Designing a minibinder against Paulinella shikimate kinase

The target is shikimate kinase from Paulinella, an enzyme that phosphorylates shikimate on the way to the aromatic amino acids. The site spans several helices and neighboring strands and loops, and mixes hydrophobic and charged side chains.

Target sequence: MQIGQVSKRLQGLSIYMVGIMGSGKSTVGKPLARLLNYTFIDTDKVIEEVTNSKIAEIFRDHGESYFRQLEQEVLKEVSQRHSLVIATGGGIVTSIENWGVMRQGIIIWLDLSPSIIKMRLRMDAIERPLITETNLETRLQELMKNRRPLYAEADLHILPANDSPEKVAQQIIEALPGIIKTPL

Starting binder, 70 residues: MSRRELRRLRRRRLRRQGFNRREFRRKQRRFQRFEARGLESLSDEEFEETEDTFLDLVILKLQRRFGPLR

Predicted complex (target, then binder):
């Protein structure tokens, strides 16, 4: 099926990218949006811009409960439009209300191995790299164990491995017809 | 100055000014013009601009509802 046919069959359904931090939701989500002629947005980016703070600073200064409430409100606001590819935070799946929003579209799980995520986070987390470095992979494995049942509720399960973001986006395009149940 | 630096400066200004109805309506009309042309007709630069414009609209609406967080 051609990309244009996939985009038309979606009929404006938004796509929610879920997965643990470092799994490539934004880096895959942007080329995916371009292929579908959808608009891209990252809810963590919205949170940081609205608050003028990094996610870690929000957790530190205001706590997780505050962050989860803000995350929920951001998701609600973003979801008011259709035809979006929405990259979400790794913990967005822990709220039943967030699931109520995301299930109105298509939910895609980017399932990247903890060892690859650890490598990517070290390259991105220069300002906070070392206080947990020796236990980072173990902590990621524990987090994934707790969240895997939640991520598994997604409509599409993608294993990016080391493929380029563009290649993973194409893999998603090729998989979408199999989960779009509405006939032409 | 790079496009990335210009975007950062614009967003910093947007945050400092708070909600502005004229600015919101201007951004909304800009986004609507992109939609009216069809996103598939946009250059790669214009497509990135739709992302930025949409992000600005979301920021402005949240500032109206919640105000600046400090």
């Amino acid at each position: 099926m051609q990309i244009g046919q996939v985009s038309k069959r979606l009929q404006g359904l938004s796509i929610y990218m879920v997965g643990i931090m470092g799994s490539g939701k934004s880096t895959v989500g942007k080329p995916l949006a371009r292929l579908l002629n959808y608009t891209f947005i990252d809810t963590d980016k919205v949170i940081e811009e609205v608050t003028n703070s990094k996610i870690a600073e929000i957790f530190r200064d205001h706590g997780e409960s505050y962050f989860r409430q803000l995350e929920q409100e951001v998701l609600k606001e973003v979801s008011q439009r259709h035809s979006l590819v929405i990259a979400t935070g790794g913990g967005i799946v822990t709220s039943i209300e967030n699931w109520g929003v995301m299930r109105q579209g298509i939910i895609i799980w980017l399932d990247l191995s903890p060892s690859i995520i650890k490598m990517r986070l070290r390259m991105d987390a220069i300002e906070r790299p070392l206080i947990t470095e020796t236990n980072l992979e173990t902590r990621l494995q524990e987090l994934m164990k707790n969240r895997r049942p939640l991520y598994a509720e997604a409509d599409l399960h993608i294993l990016p491995a080391n493929d380029s973001p563009e290649k993973v986006a194409q893999q998603i395009i090729e998989a979408l017809p199999g989960i779009i149940k509405t006939p032409l | 100055m790079s496009r990335r630096e210009l975007r950062r400066l614009r967003r910093r200004r947007l945050r400092r000014q708070g909600f502005n109805r004229r600015e919101f309506r201007r951004k909304q009309r800009r986004f609507q013009r992109f939609e009216a042309r069809g996103l598939e007709s946009l250059s790669d630069e214009e497509f990135e601009e739709t992302e930025d414009t949409f992000l600005d609209l979301v920021i402005l609406k949240l500032q109206r509802r919640f105000g600046p967080l400090r």

All structures and binding outcomes here come from computation, not experiment. Each design is made from and compared with the template, the best binder so far. Substitutions always refer to the binder.

What does Phe31→His + Leu42→Asp + Ser43→Asp do to the starting binder? Computed binding goes down. In the template, Phe31 in the second helix rests against target Thr39 and Arg81, the backbone of loop residue Leu42 hydrogen-bonds to target Arg34, and Ser43 grazes that arginine. The new design cannot be placed reliably, and no single substitution can be blamed.

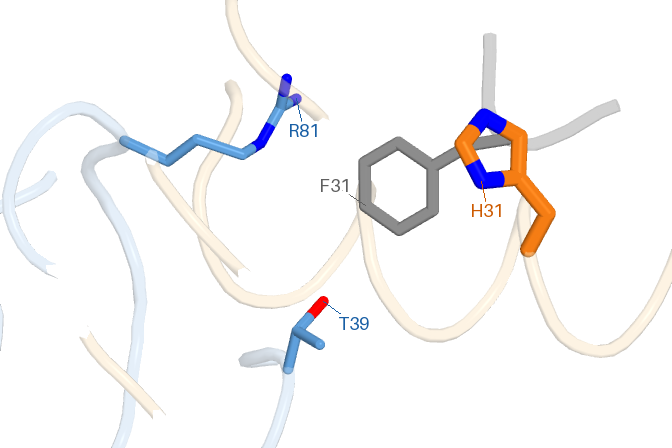
Phe31→His overlaid on the template's pose near target Thr39 and Arg81, with the old side chain gray, the new one orange and target residues blue. These views use one predicted model apiece and draw its polar contacts as dashes; the discussion ignores those that don't recur across predictions.

How does Leu55→Phe, in the third helix, fare? Computed binding goes up sharply. Leucine touches target Lys45 and Val46, while phenylalanine also reaches Ile41 and Glu49. Binder Ile59 gains contact with target Val46, although binder Arg15 and Val58 lose some interactions. The larger ring probably covers this patch of nonpolar side chains and the carbon stems of charged ones more fully. This design becomes the template.

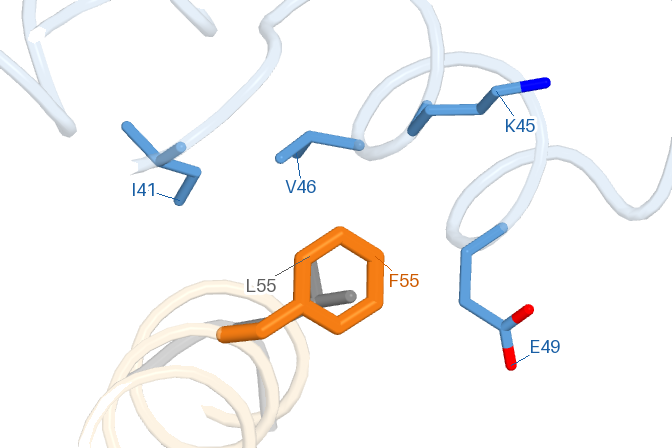
Leu55→Phe with target Ile41, Lys45, Val46 and Glu49.

What follows from Leu62→Arg, further along that helix? It is predicted to destabilize the complex greatly. Leucine lies against target Val50 and Glu77, and with arginine no dependable pose emerges. Despite the nearby glutamate, this spot appears to need nonpolar packing more than a positive charge.

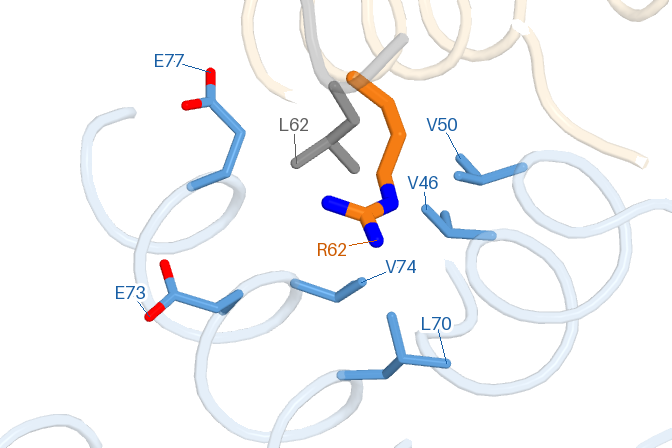
Leu62→Arg overlaid on the template's pose, near target Val50, Val74 and Glu77.

What about Phe31→Lys? It is computed to be highly unfavorable. The template's phenylalanine leans on target Arg81, whereas the lysine design has no trustworthy placement. Repulsion between the two positive side chains is a plausible cause.

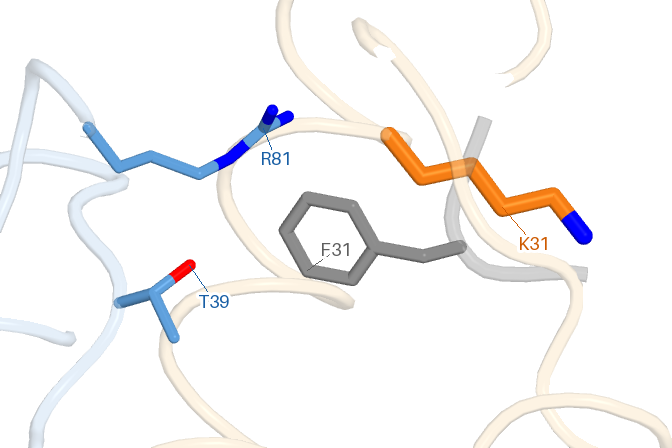
Phe31→Lys overlaid on the template's pose, beside target Thr39 and Arg81.

What happens with Glu40→Leu, in the loop before the third helix? Computed binding falls steeply. Glutamate only brushes target Asn37, and leucine makes no consistent contact. So small a difference in contacts does not explain the drop.

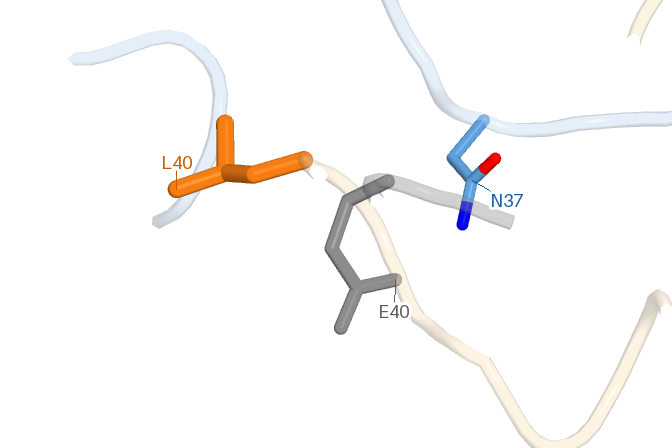
Glu40→Leu near target Asn37.

How does Phe47→Tyr + Phe66→Leu + Arg70→Asn compare? The set is predicted to stabilize the complex. Phe47, early in the third helix, touches target Arg34 and Asn37. Tyrosine keeps Arg34, lies against target Tyr38 and hydrogen-bonds to its backbone. Leu66 has less contact with target Leu70 and Glu73 than phenylalanine has, and the terminal Asn70 skims target Thr51 and His62, where arginine has no lasting partner.

Elsewhere, binder Leu39 gains a backbone hydrogen bond to target Arg34, and binder Leu62 reaches target Val74. The tyrosine's hydrogen bond is an appealing explanation, but its contribution is not isolated. All three substitutions enter the template.

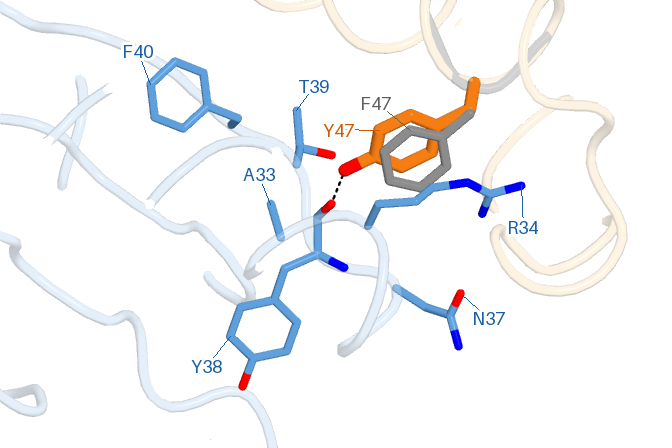
Phe47→Tyr with target Arg34, Asn37, Tyr38 and their neighbors.

What is the effect of Tyr47→Phe + Phe55→Leu + Leu66→Phe? Computed binding goes down. Position 47 loses its hydrogen bond to target Tyr38, and position 55 retreats from its broad patch to target Val46 alone. Phe66 regains packing on target Leu70 and Glu73, and binder Leu69 finds new partners, evidently without making up the difference. The result agrees with the earlier gain from Phe55, though it cannot separate the three substitutions.

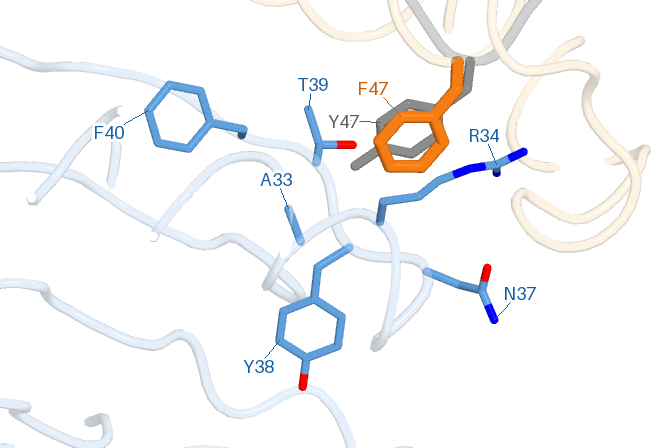
Tyr47→Phe with target Ala33, Arg34, Tyr38 and their neighbors.

What does Glu51→Gln do in the third helix? Computed binding is essentially unchanged, so the template stays. Glutamate forms a salt bridge with target Lys30 and touches Phe40. Glutamine instead touches target Thr39 and hydrogen-bonds to the Phe40 backbone. The salt bridge seems replaceable.

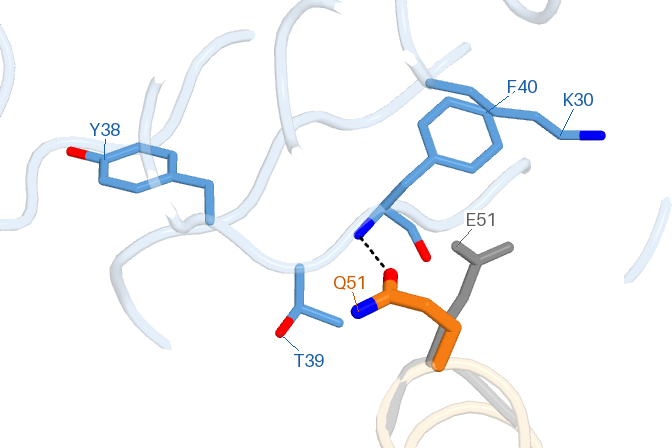
Glu51→Gln with target Lys30, Thr39 and Phe40.

How does the loop respond to Leu39→Pro + Glu40→Gly + Ser41→Gly? The combination is computed to be unfavorable. Leu39 hydrogen-bonds through its backbone to target Arg34 and nestles against Asn37 and Tyr38, while proline only grazes target Ser7 and Asn37. Gly40 loses most of glutamate's contact with Asn37, and position 41 stays unengaged. Lost packing, a restrictive proline and flexible glycines could all contribute.

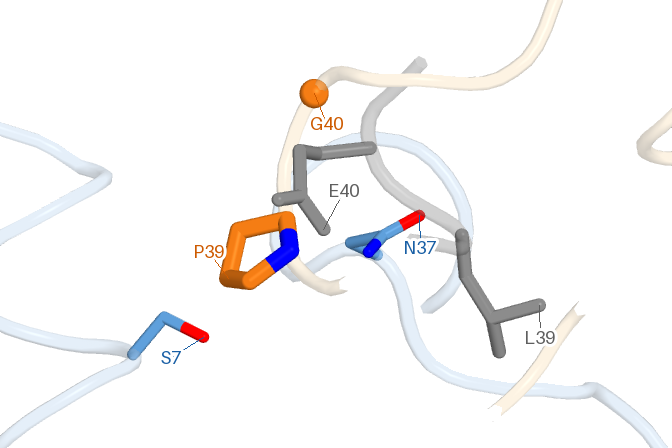
Leu39→Pro and Glu40→Gly near target Ser7 and Asn37, with the template overlaid on the new pose.

What comes of Phe31→Leu? Predicted stability holds about level, and the template is retained. Leucine makes only glancing contact with target Arg81, where phenylalanine lies against it. The ring thus seems dispensable, which supports charge as the trouble with lysine here.

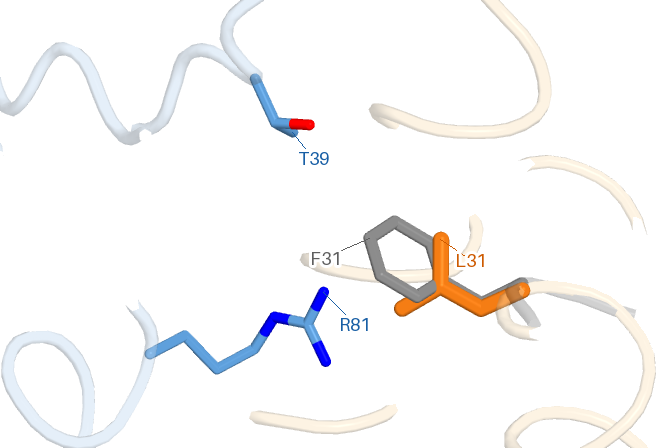
Phe31→Leu beside target Thr39 and Arg81.

What about Tyr47→Trp? Computed binding barely moves, and tyrosine stays. Tryptophan keeps the contact with target Arg34 and the hydrogen bond to the Tyr38 backbone, and trades packing on Tyr38 for Lys30 and Ala33. Binder Leu39 loses its hydrogen bond to Arg34. Either aromatic hydrogen-bond donor appears to suit this position.

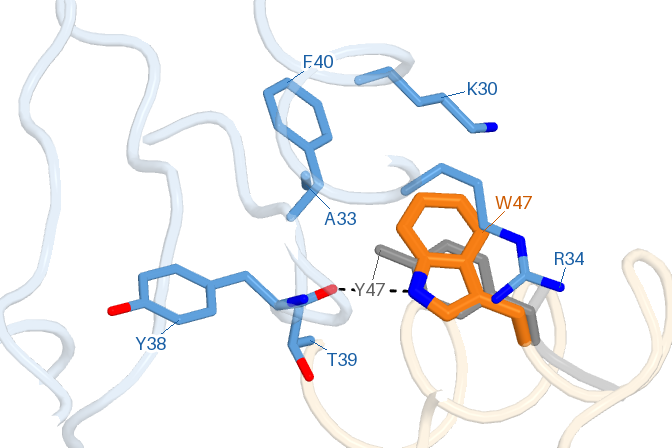
Tyr47→Trp with target Lys30, Ala33, Arg34 and Tyr38.

How does Arg65→Ala + Leu69→Tyr + Asn70→Met, toward the binder's C-terminus, turn out? It is predicted to be strongly destabilizing. In the template, Arg65 forms salt bridges with target Glu73 and Glu77, Leu69 covers target Val50 and Thr51, and Asn70 makes light contact. None of the replacements holds on to the target, the binder shifts, and its loop loses the backbone hydrogen bonds to target Arg34. Removing the salt bridges is a likely cause, but is not tested alone.

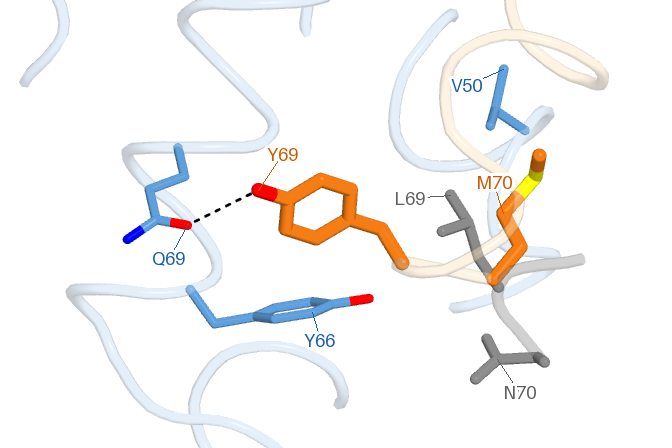
Leu69→Tyr and Asn70→Met near target Val50, Tyr66 and Gln69, with the template overlaid on the new pose.

What does Leu42→Arg + Asp44→Ser + Phe54→Ser bring? Computed binding drops a long way. Gone are the Leu42 backbone hydrogen bond and the Asp44 salt bridge to target Arg34, along with the packing of Phe54 on target Thr39, Ile41, Arg81 and Leu84. The binder adopts a different pose, with the new residues unengaged. Both a polar anchor and a hydrophobic one are removed, so their shares of the loss are unknown.

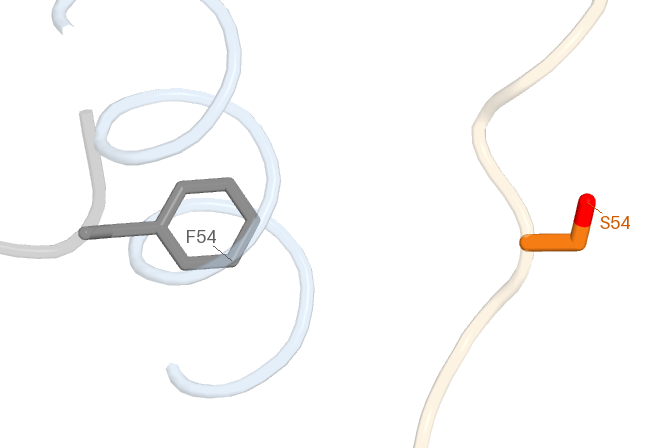
Phe54→Ser with the template overlaid on the new pose and no target residue close enough to draw.

What does Leu69→Tyr do alone? It is computed to be about neutral and is not carried forward. Tyrosine covers target Val50 and Thr51 as leucine does. The earlier loss therefore probably comes from Arg65→Ala, Asn70→Met or the substitutions acting together.

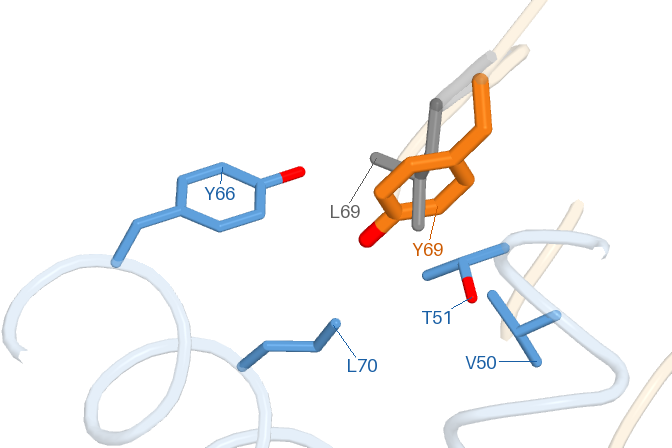
Leu69→Tyr with target Val50, Thr51, Tyr66 and Leu70.

How about Arg11→Met + Glu40→Asn + Glu51→Leu? Computed binding stays much the same, as does the template. Met11, in the first helix, touches target Glu49 as arginine does. Asn40 keeps contact with target Asn37 and adds a backbone hydrogen bond to it. Leu51 packs against target Lys30, Thr39 and Phe40, while binder Glu48 takes over the salt bridge to Lys30, which may compensate for the lost glutamate.

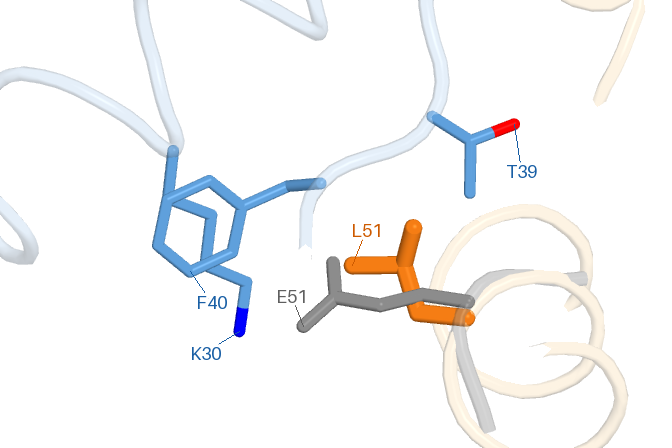
Glu51→Leu with target Lys30, Thr39 and Phe40.

What happens with Phe55→Val? It is predicted to destabilize the complex. Valine keeps target Ile41 and Glu49 but loses Lys45 and Val46. Binder Arg11 and Arg15 gain polar contacts with Glu49, while binder Leu39, Tyr47 and Val58 lose interactions. Like leucine, valine seems too small to span the patch.

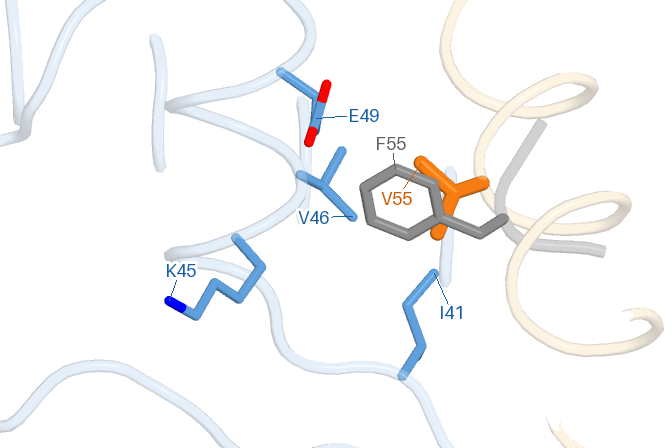
Phe55→Val with target Ile41, Lys45, Val46 and Glu49.

What is the result of Arg13→Ala + Ile59→Val + Asn70→Arg? There is little change in computed binding, and the template stands. Position 13 has no regular target partner either way. Val59, in the third helix, keeps isoleucine's contacts with target Glu49 and Val50 but loses Val46. Position 70 remains peripheral, skimming target His62 and Tyr66 instead of Thr51 and His62.

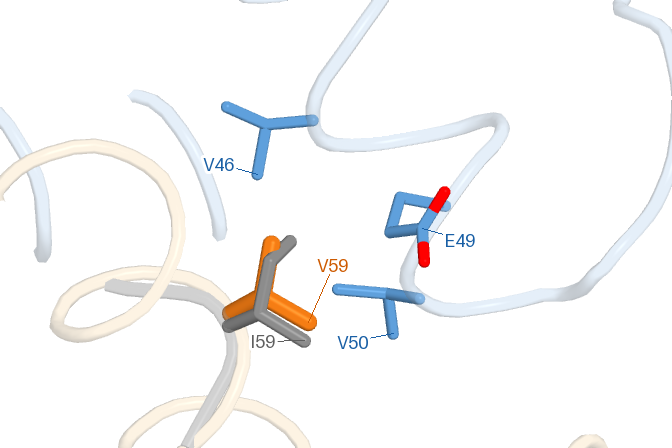
Ile59→Val with target Val46, Glu49 and Val50.

The best design overall carries Leu55→Phe + Phe47→Tyr + Phe66→Leu + Arg70→Asn. Its computed binding is far above that of the starting binder, and its interface is predicted with confidence.

Final sequence: MSRRELRRLRRRRLRRQGFNRREFRRKQRRFQRFEARGLESLSDEEYEETEDTFFDLVILKLQRRLGPLN

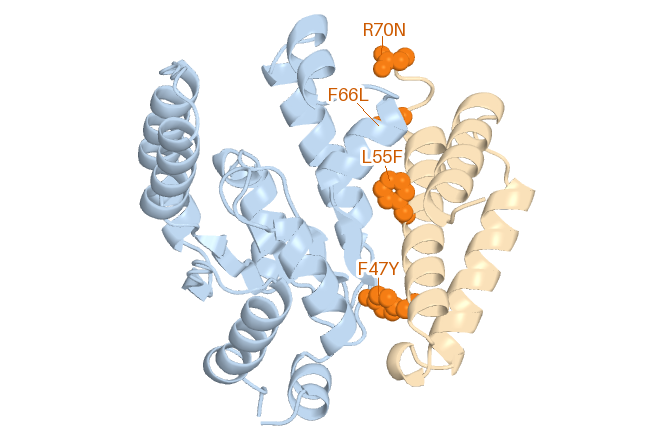
The final complex, with the target pale blue, the binder pale orange and side chains that differ from the start shown as orange spheres.

For this target, the predictions favor a binder helix with a broad hydrophobic face. Phe55 spans target Ile41, Lys45, Val46 and Glu49 better than the smaller residues tried, and nonpolar Leu62 sits by target Val50 and Val74. Binder Phe54, Val58 and Ile59 complete the face, though they are not tested singly.

Around that face, the favored designs have tyrosine or tryptophan at 47 bonding to the target's Tyr38 backbone, Asp44 and the binder loop holding target Arg34, and Arg65 pairing with target Glu73 and Glu77. The case for these polar anchors rests mostly on combined substitutions. Binder position 31 accepts phenylalanine or leucine, and positions 51 and 69 tolerate the alternatives tried without predicted gain. The predictions argue against lysine at 31, arginine at 62, leucine at 40, a smaller side chain at 55, and the proline and glycine loop at 39 to 41.